The target is the TY-Chap C-terminal domain-containing protein from Gordonia, possibly represented here by a single domain: MPSRIAALGNHDAATLTGYLEVCDDQWEHWQSMVNTARLAGADPRSIRLYDSEAAYWSRFAEMLRVAIAEVEASNRRAGRRRTA

The starting binder is a nanobody, numbered sequentially along its chain: ELQLVESGGGLVQAGGSLTVSCAASGFTLSDYFMHWSRQAPGKERELVATIARRRGIEYADTVKGRFTISRDNAKNTLYLQMNSLKPEDTAMYYCARTDAGPSGETYWGQGTQVTVSG

Predicted structure:
């Protein structure tokens, strides 16, 4: 996990936000599959499969949010060095 | 406390239109997947339409092109606009909220009756 976050830190916040939007869209797709299956009374195995996919994208989105926060914090420190 | 209150049901002639509403309280409607389902007497509950948190909208094949799900975030209200109504659309219509996660719950309103004659 830490090495993946460090590698993401090579990108600016706008680029990482674009990746996050893709992850959020994927999460939304798989969560919709979970919801539809639950409301239809579908086979529990299908629900578990779809939930596993949703969880994967949720975890990746979490990594991106951490990386974005780190990039933004770094930018604020660099922006404060006007008199050094 | 969480509440979902449907309204706007009634009697309408075949080919007519009707909009049902679901007023949500105790939570922000746009933070959740919201749904319309319906149940006719002697039949299983059928998922009719879904609106996701960000942008996804899906419909059952039986209502595609005739029904429109929407929400008004300022009023915290979910809508289902039903056009070209058929007698087969006669049912109790329920709005629902589903929560994410493996132990997520579904919260249902009390329903509003739509009856299509003729």
């Amino acid at each position: 996990m830490p090495s993946r976050i460090a590698a993401l830190g090579n990108h600016d916040a706008a680029t990482l936000t674009g990746y996050l939007e893709v992850c959020d869209d994927q999460w939304e797709h798989w969560q919709s599959m979970v919801n539809t299956a639950r409301l239809a009374g579908a086979d529990p195995r299908s629900i578990r499969l779809y939930d596993s996919e949703a969880a994967y994208w949720s975890r990746f989105a979490e990594m991106l949010r951490v990386a974005i926060a780190e990039v933004e914090a770094s930018n604020r420190r660099a922006g404060r060095r006007r008199t050094a | 406390e969480l509440q979902l209150v449907e309204s706007g049901g009634g009697l309408v002639q075949a080919g007519g239109s009707l909009t049902v509403s679901c007023a949500a309280s105790g939570f922000t409607l746009s933070d959740y997947f919201m749904h319309w389902s319906r149940q006719a007497p002697g039949k299983e509950r059928e998922l009719v339409a879904t609106i996701a948190r960000r942008r996804g909208i899906e419909y059952a094949d039986t209502v595609k092109g005739r029904f429109t799900i929407s929400r008004d975030n300022a009023k915290n209200t979910l809508y289902l606009q039903m056009n070209s109504l058929k007698p087969e659309d006669t049912a109790m219509y329920y709005c629902a909220r589903t929560d994410a996660g493996p132990s997520g719950e579904t919260y249902w309103g009390q329903g509003t009756q739509v009856t299509v004659s003729g």

All structures and binding outcomes below are computed predictions, and none has been measured.

The variant combining p.Phe33Tyr, p.Glu58Leu and p.Pro102His is predicted to bind less avidly than its parent, the starting nanobody. In that parent, Phe33 of CDR1 rests against target Trp27, Glu28, Gln31, Ser32 and Asn35, while binder Glu58 and Pro102 only graze the surface. The variant cannot be placed reliably on the target, and this design alone does not separate the effects of its mutations.

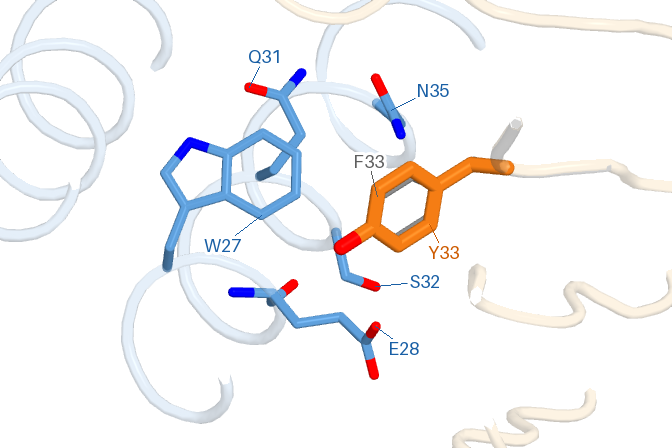
The p.Phe33Tyr site, overlaid on the parent's pose, with the old side chain gray, the new one orange and target Trp27, Glu28, Gln31, Ser32 and Asn35 blue. Dashes in these pictures mark polar contacts in a single prediction; the description keeps to bonds found in a majority of the models.

The binder is changed by p.Arg53Lys and p.Glu58Met, and the predicted result is impaired binding. In the parent's CDR2, Arg53 lies against target Trp27 and Glu58 brushes target Ser32. Lysine keeps the charge but lacks the flat guanidinium group that can stack on an indole. The variant's pose is uncertain, however, so neither mutation can be blamed individually.

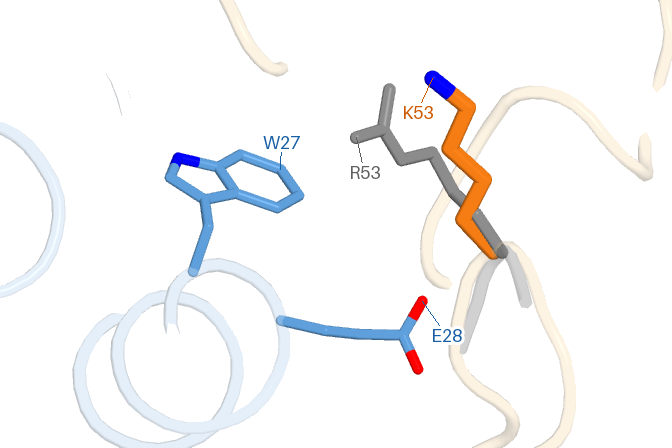
The p.Arg53Lys site, overlaid on the parent's pose, with target Trp27 and Glu28.

Carrying p.Phe33Tyr alone, the binder is expected to underperform the parent. The only addition is a hydroxyl on a ring that sits closely against the target helix between Trp27 and Asn35. No dependable pose emerges, but a reasonable inference is that this site accommodates the extra length and polarity poorly.

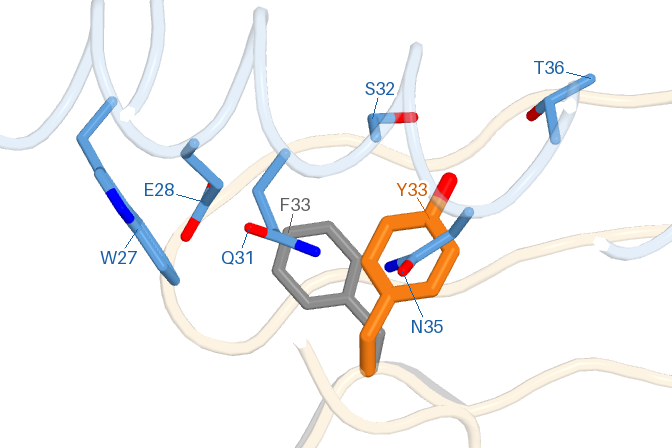
The p.Phe33Tyr site, overlaid on the parent's pose, with target Trp27, Glu28, Gln31, Ser32, Asn35 and Thr36.

For p.Pro102Glu with p.Gly104Leu, the prediction is weaker binding than the parent's. Both original CDR3 residues skim target Arg38, and the proline also approaches target Asp51. A carboxylate could be repelled by that aspartate, and replacing proline and glycine alters the shapes a loop prefers. The new contacts are unresolved, so both explanations are tentative.

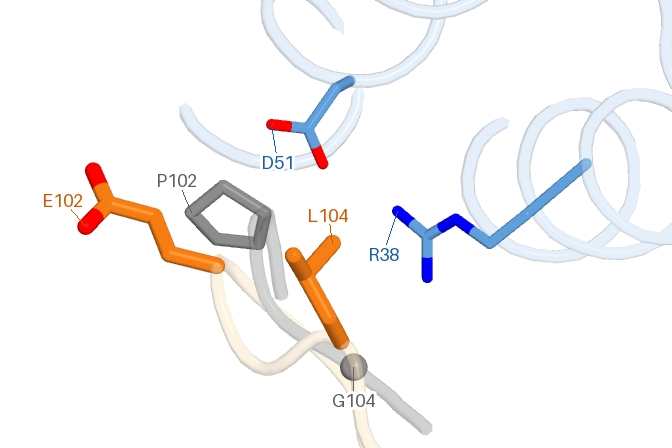
The p.Gly104Leu and p.Pro102Glu sites with target Arg38 and Asp51.

The complex formed with p.Glu58Gln, p.Ala100Arg and p.Gly104Asn is modelled as looser than the parent's. Of the original residues, only Ala100 makes substantial contact, against target Trp27. Arginine asks for much more room there, and asparagine restricts a flexible glycine position, but without a trustworthy pose the cause stays open.

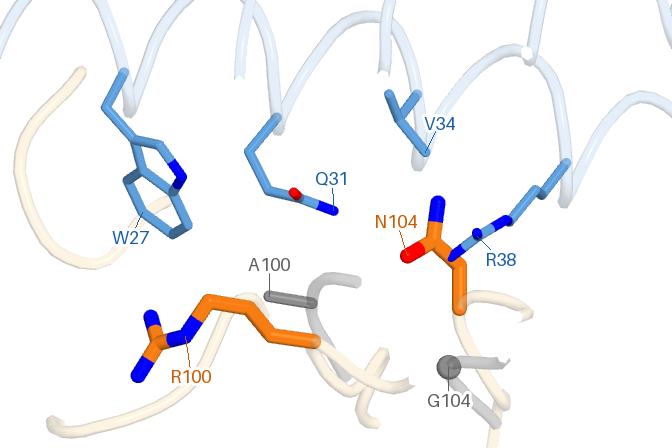
The p.Ala100Arg and p.Gly104Asn sites, overlaid on the parent's pose, with target Trp27, Gln31, Val34 and Arg38.

Applying p.Arg54Thr, p.Thr98His and p.Gly101Asn yields a binder predicted to be looser than the parent. Binder Arg54 originally forms a salt bridge with target Asp25, Thr98 hydrogen-bonds to target Asn35, and the Gly101 backbone bonds to target Arg38. Threonine cannot supply a positive charge to the acidic patch, while the other replacements add bulk at polar contacts. Any of these could contribute, and the variant's placement is uncertain.

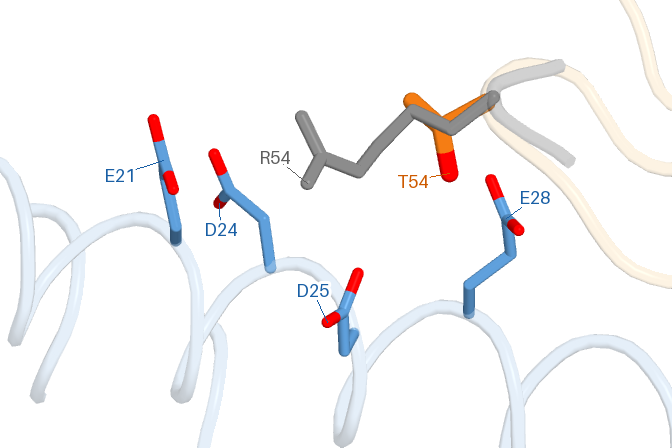
The p.Arg54Thr site, overlaid on the parent's pose, with target Glu21, Asp24, Asp25 and Glu28.

The variant with p.Arg53Lys, p.Gly56Ser and p.Ala100Val is expected to bind about as well as the parent, which is retained. Binder Arg53 and Ala100 both meet target Trp27, and the Gly56 backbone hydrogen-bonds to target Glu28. These modest replacements may be tolerated or may offset one another, since no reliable pose distinguishes the possibilities. Lysine at binder position 53 therefore does not always bring a net loss.

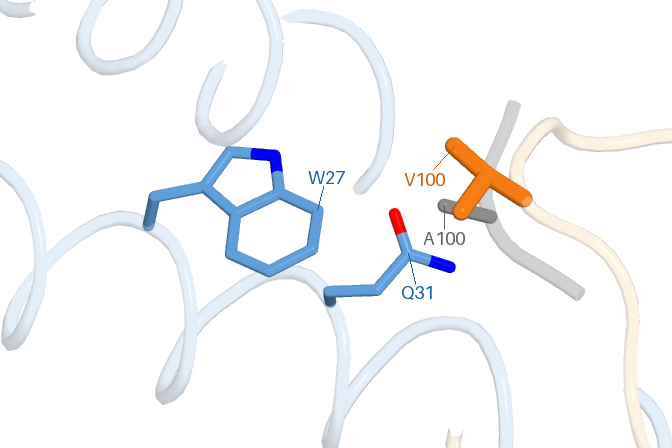
The p.Ala100Val site with target Trp27 and Gln31.

When the binder is changed by p.Ala100Ser and p.Gly101Glu, predicted binding falls below the parent's. Serine makes the small side chain beside target Trp27 more polar. Glutamate adds charge and backbone restraint where glycine hydrogen-bonds to target Arg38. Either might unsettle CDR3, although the resulting contacts cannot be assigned.

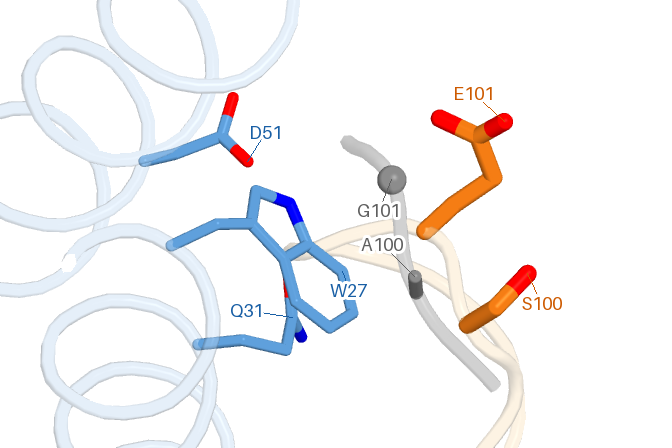
The p.Ala100Ser and p.Gly101Glu sites, overlaid on the parent's pose, with target Trp27, Gln31 and Asp51.

The design carrying p.Thr98Ser, p.Ser103Thr and p.Gly104Asn underperforms the parent in computed binding. Serine preserves the hydroxyl of binder Thr98, a hydrogen-bond partner of target Asn35, but drops a methyl that may help it nestle against target Leu39. Binder Ser103 has no persistent contact, and Gly104 only brushes target Arg38. Every design replacing that glycine has fared worse, though always with other mutations and, as here, without a clear pose.

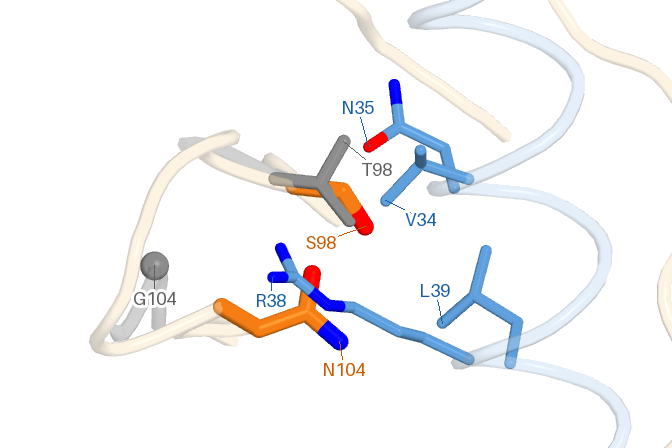
The p.Gly104Asn and p.Thr98Ser sites, overlaid on the parent's pose, with target Val34, Asn35, Arg38 and Leu39.

For p.Arg53Ile, the prediction is improved binding, and this design becomes the parent. Both side chains lie against target Trp27, so the partner is unchanged. A compact, branched hydrocarbon plausibly covers the indole at less cost than a long, flexible, charged side chain that must be ordered and partly stripped of water.

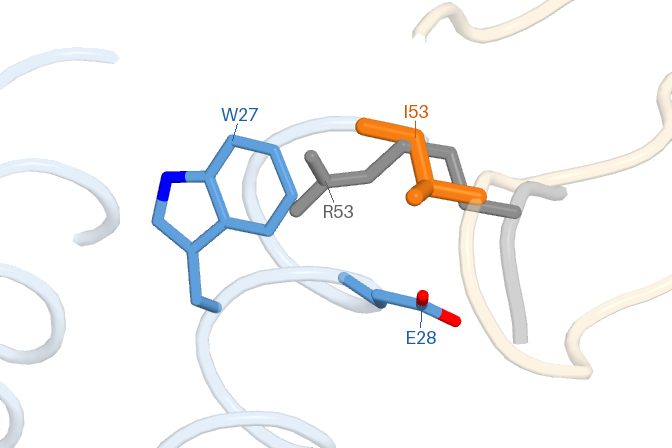
The p.Arg53Ile site with target Trp27 and Glu28.

The complex bearing p.Arg54Lys, p.Pro102Ala and p.Thr106Ile is predicted to be tighter than the parent's, and all three mutations are carried forward. At binder position 54, the salt bridge moves from target Asp25 to Asp24, while the backbone hydrogen bond to target Glu28 persists. Binder Ala102 settles against target Asp51 and bonds through its backbone to target Arg38. Binder Ile106 presses on target Arg38 and Leu39, which threonine scarcely reaches, as suits a larger nonpolar side chain. The binder also gains backbone hydrogen bonds from Gly101 to target Gln31 and from Gly104 to target Arg38. The improvement cannot be divided among the mutations.

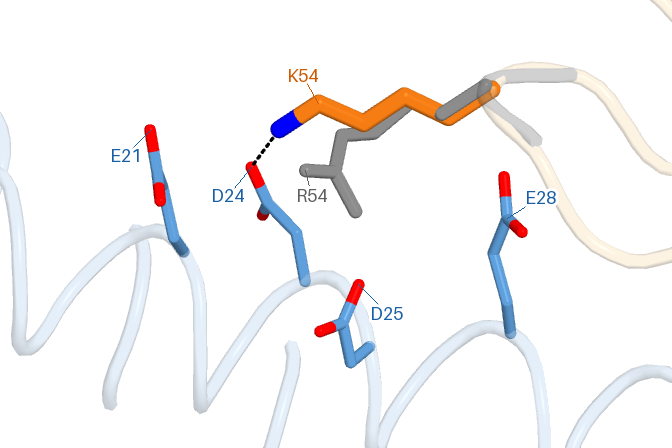
The p.Arg54Lys site with target Glu21, Asp24, Asp25 and Glu28.

Applied to this parent, p.Phe33Tyr yields a binder predicted to be far looser. Tyrosine keeps most of the ring's contacts and hydrogen-bonds to the backbone of target Glu28, but binder Ala52 loses its packing against that residue and Ile53 loses a backbone bond to it. In CDR3, Gly101 switches its bond from target Gln31 to Arg38, and Ala102 gains contact with target Ile47 and Arg48. Accommodating the hydroxyl apparently shifts the neighbouring loops at a cost the new contacts do not repay.

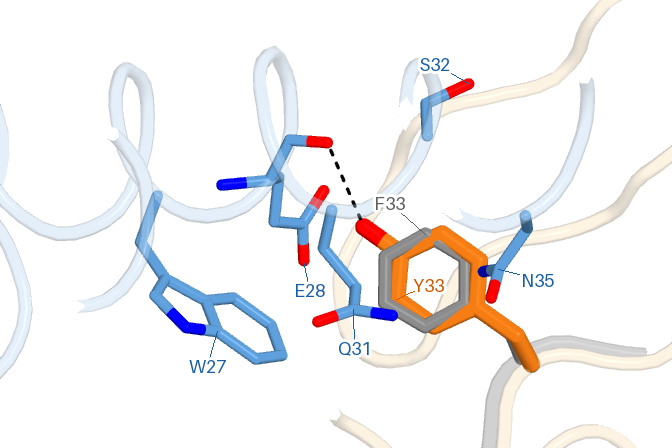
The p.Phe33Tyr site with target Trp27, Glu28, Gln31, Ser32 and Asn35.

The p.Asp99Tyr variant is expected to bind about as well as the parent and is not kept. Binder Asp99 only skirts target Gln31, Asn35 and Arg38, whereas tyrosine makes backbone hydrogen bonds to the first two. Meanwhile, packing is lost between binder His35 and target Asn35, and between binder Thr98 and target Leu39. The gains and losses may simply cancel.

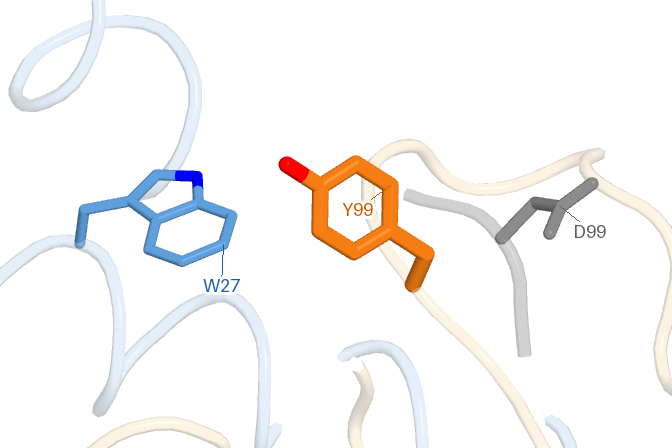
The p.Asp99Tyr site with target Trp27.

The binder is changed by p.Asp99Asn and p.Ala102Pro, and the predicted result is enhanced binding, making this the new parent. Asparagine removes a charge while keeping the same glancing contacts. The restored proline stays against target Asp51 but lacks alanine's backbone bond to target Arg38. Binder Lys54 now also lies against target Asp24 and binder Ala100 against target Trp27, although binder Thr98 leaves target Leu39. A stiffer or less charged CDR3 may seat better, but neither mutation is tested alone.

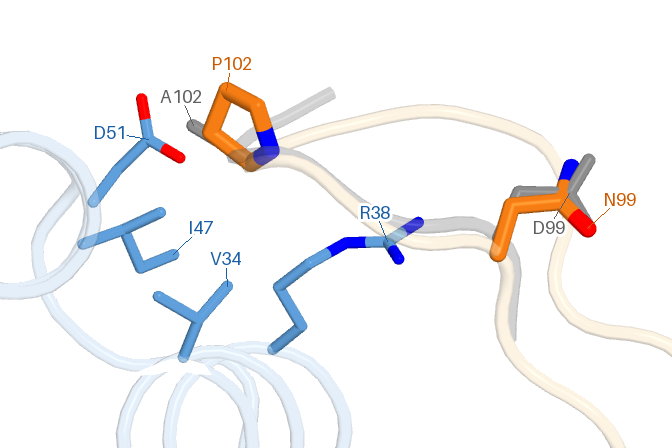
The p.Ala102Pro and p.Asp99Asn sites with target Val34, Arg38, Ile47 and Asp51.

Carrying p.Ser103Trp and p.Glu105Tyr, the binder is predicted to underperform the parent. Both original residues lightly touch target Arg38, and tyrosine does no more than that. Tryptophan reaches target Pro44, Ile47 and Arg48, while binder Ala100 loses its hold on target Trp27. Engaging this outlying surface may draw CDR3 away from the main site.

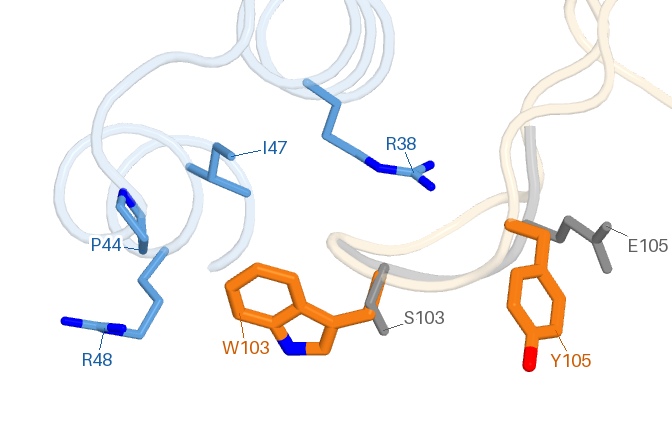
The p.Ser103Trp and p.Glu105Tyr sites with target Arg38, Pro44, Ile47 and Arg48.

For p.Ala52Gly with p.Ile53Leu, computed binding is weakened relative to the parent. Glycine gives up most of alanine's contact with target Glu28, while leucine stays on target Trp27 and adds a backbone bond to Glu28. Other contacts form with target Asn35, Arg38 and Leu39, but binder Lys54, Thr98 and Ala100 lose their packing against target Asp24, Asn35 and Trp27, respectively. The missing methyl, the altered branching or both may change how CDR2 sits.

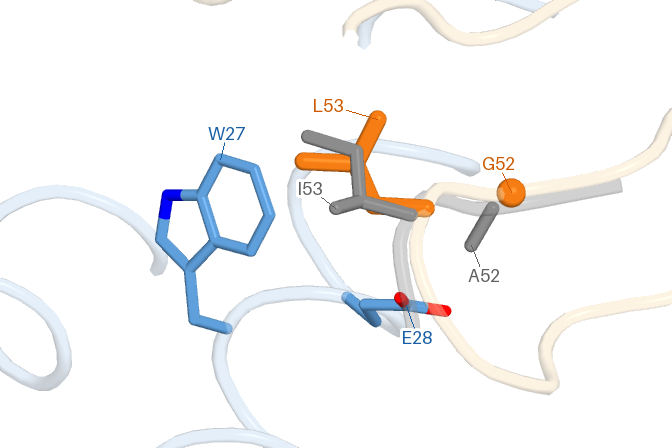
The p.Ile53Leu and p.Ala52Gly sites with target Trp27 and Glu28.

The complex bearing p.Glu58Gln and p.Gly101Thr is modelled as far looser than the parent's. Binder Gln58 turns a faint contact with target Ser32 into a hydrogen bond, and the backbone at binder position 101 exchanges target Gln31 for Arg38. These contacts do not explain so large a loss. Branched threonine might disfavor a loop conformation open to glycine, though the glutamine could also contribute.

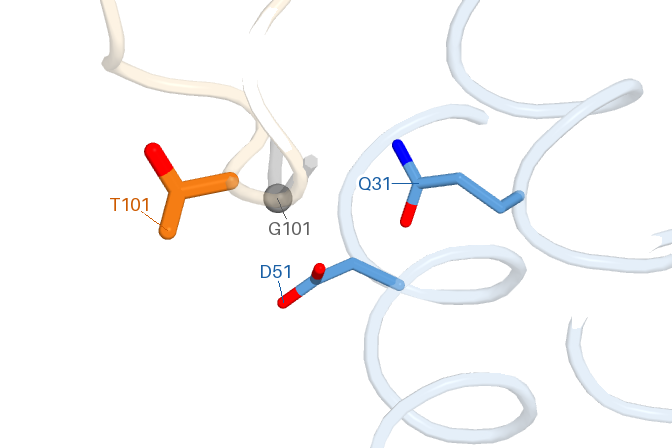
The p.Gly101Thr site with target Gln31 and Asp51.

The best design overall carries p.Arg53Ile, p.Arg54Lys, p.Asp99Asn and p.Thr106Ile. It is predicted to bind far better than the starting nanobody, with moderate confidence in the modelled interface. Its sequence is: ELQLVESGGGLVQAGGSLTVSCAASGFTLSDYFMHWSRQAPGKERELVATIAIKRGIEYADTVKGRFTISRDNAKNTLYLQMNSLKPEDTAMYYCARTNAGPSGEIYWGQGTQVTVSG

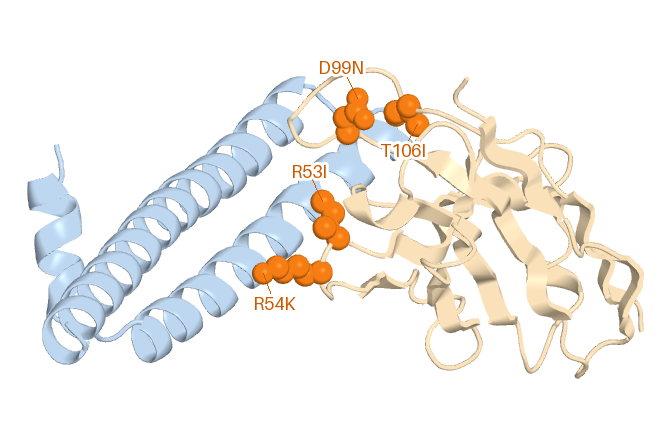
The whole final complex, with the target pale blue, the binder pale orange and side chains that differ from the start as orange spheres.

On this helical target, the predictions favor close nonpolar packing with positive charge beside the acidic patch. The clearest preferences, each supported by a single mutation, are phenylalanine over tyrosine at binder position 33 and isoleucine over arginine at position 53, both against target Trp27. In the best model, binder Lys54 and Arg55 pair with target Asp24 and Asp25, while the CDR2 backbone and the small Ala52 hold target Glu28. Binder His35, Leu47, Ile106 and Trp108 gather around target Leu39, and binder Thr98 offers a small polar partner to target Asn35.

In CDR3, the predictions lean toward compact residues, although this evidence comes from combined mutations. Binder Ala100 meets target Trp27, Pro102 meets target Asp51, and Gly101 and Gly104 present their backbones to target Gln31 and Arg38. They argue against replacing those glycines, adding large aromatics at binder positions 103 and 105 together, and above all putting a hydroxyl on binder Phe33. An added hydrogen bond or a wider footprint does not by itself improve predicted binding, and each must be weighed against the contacts it displaces.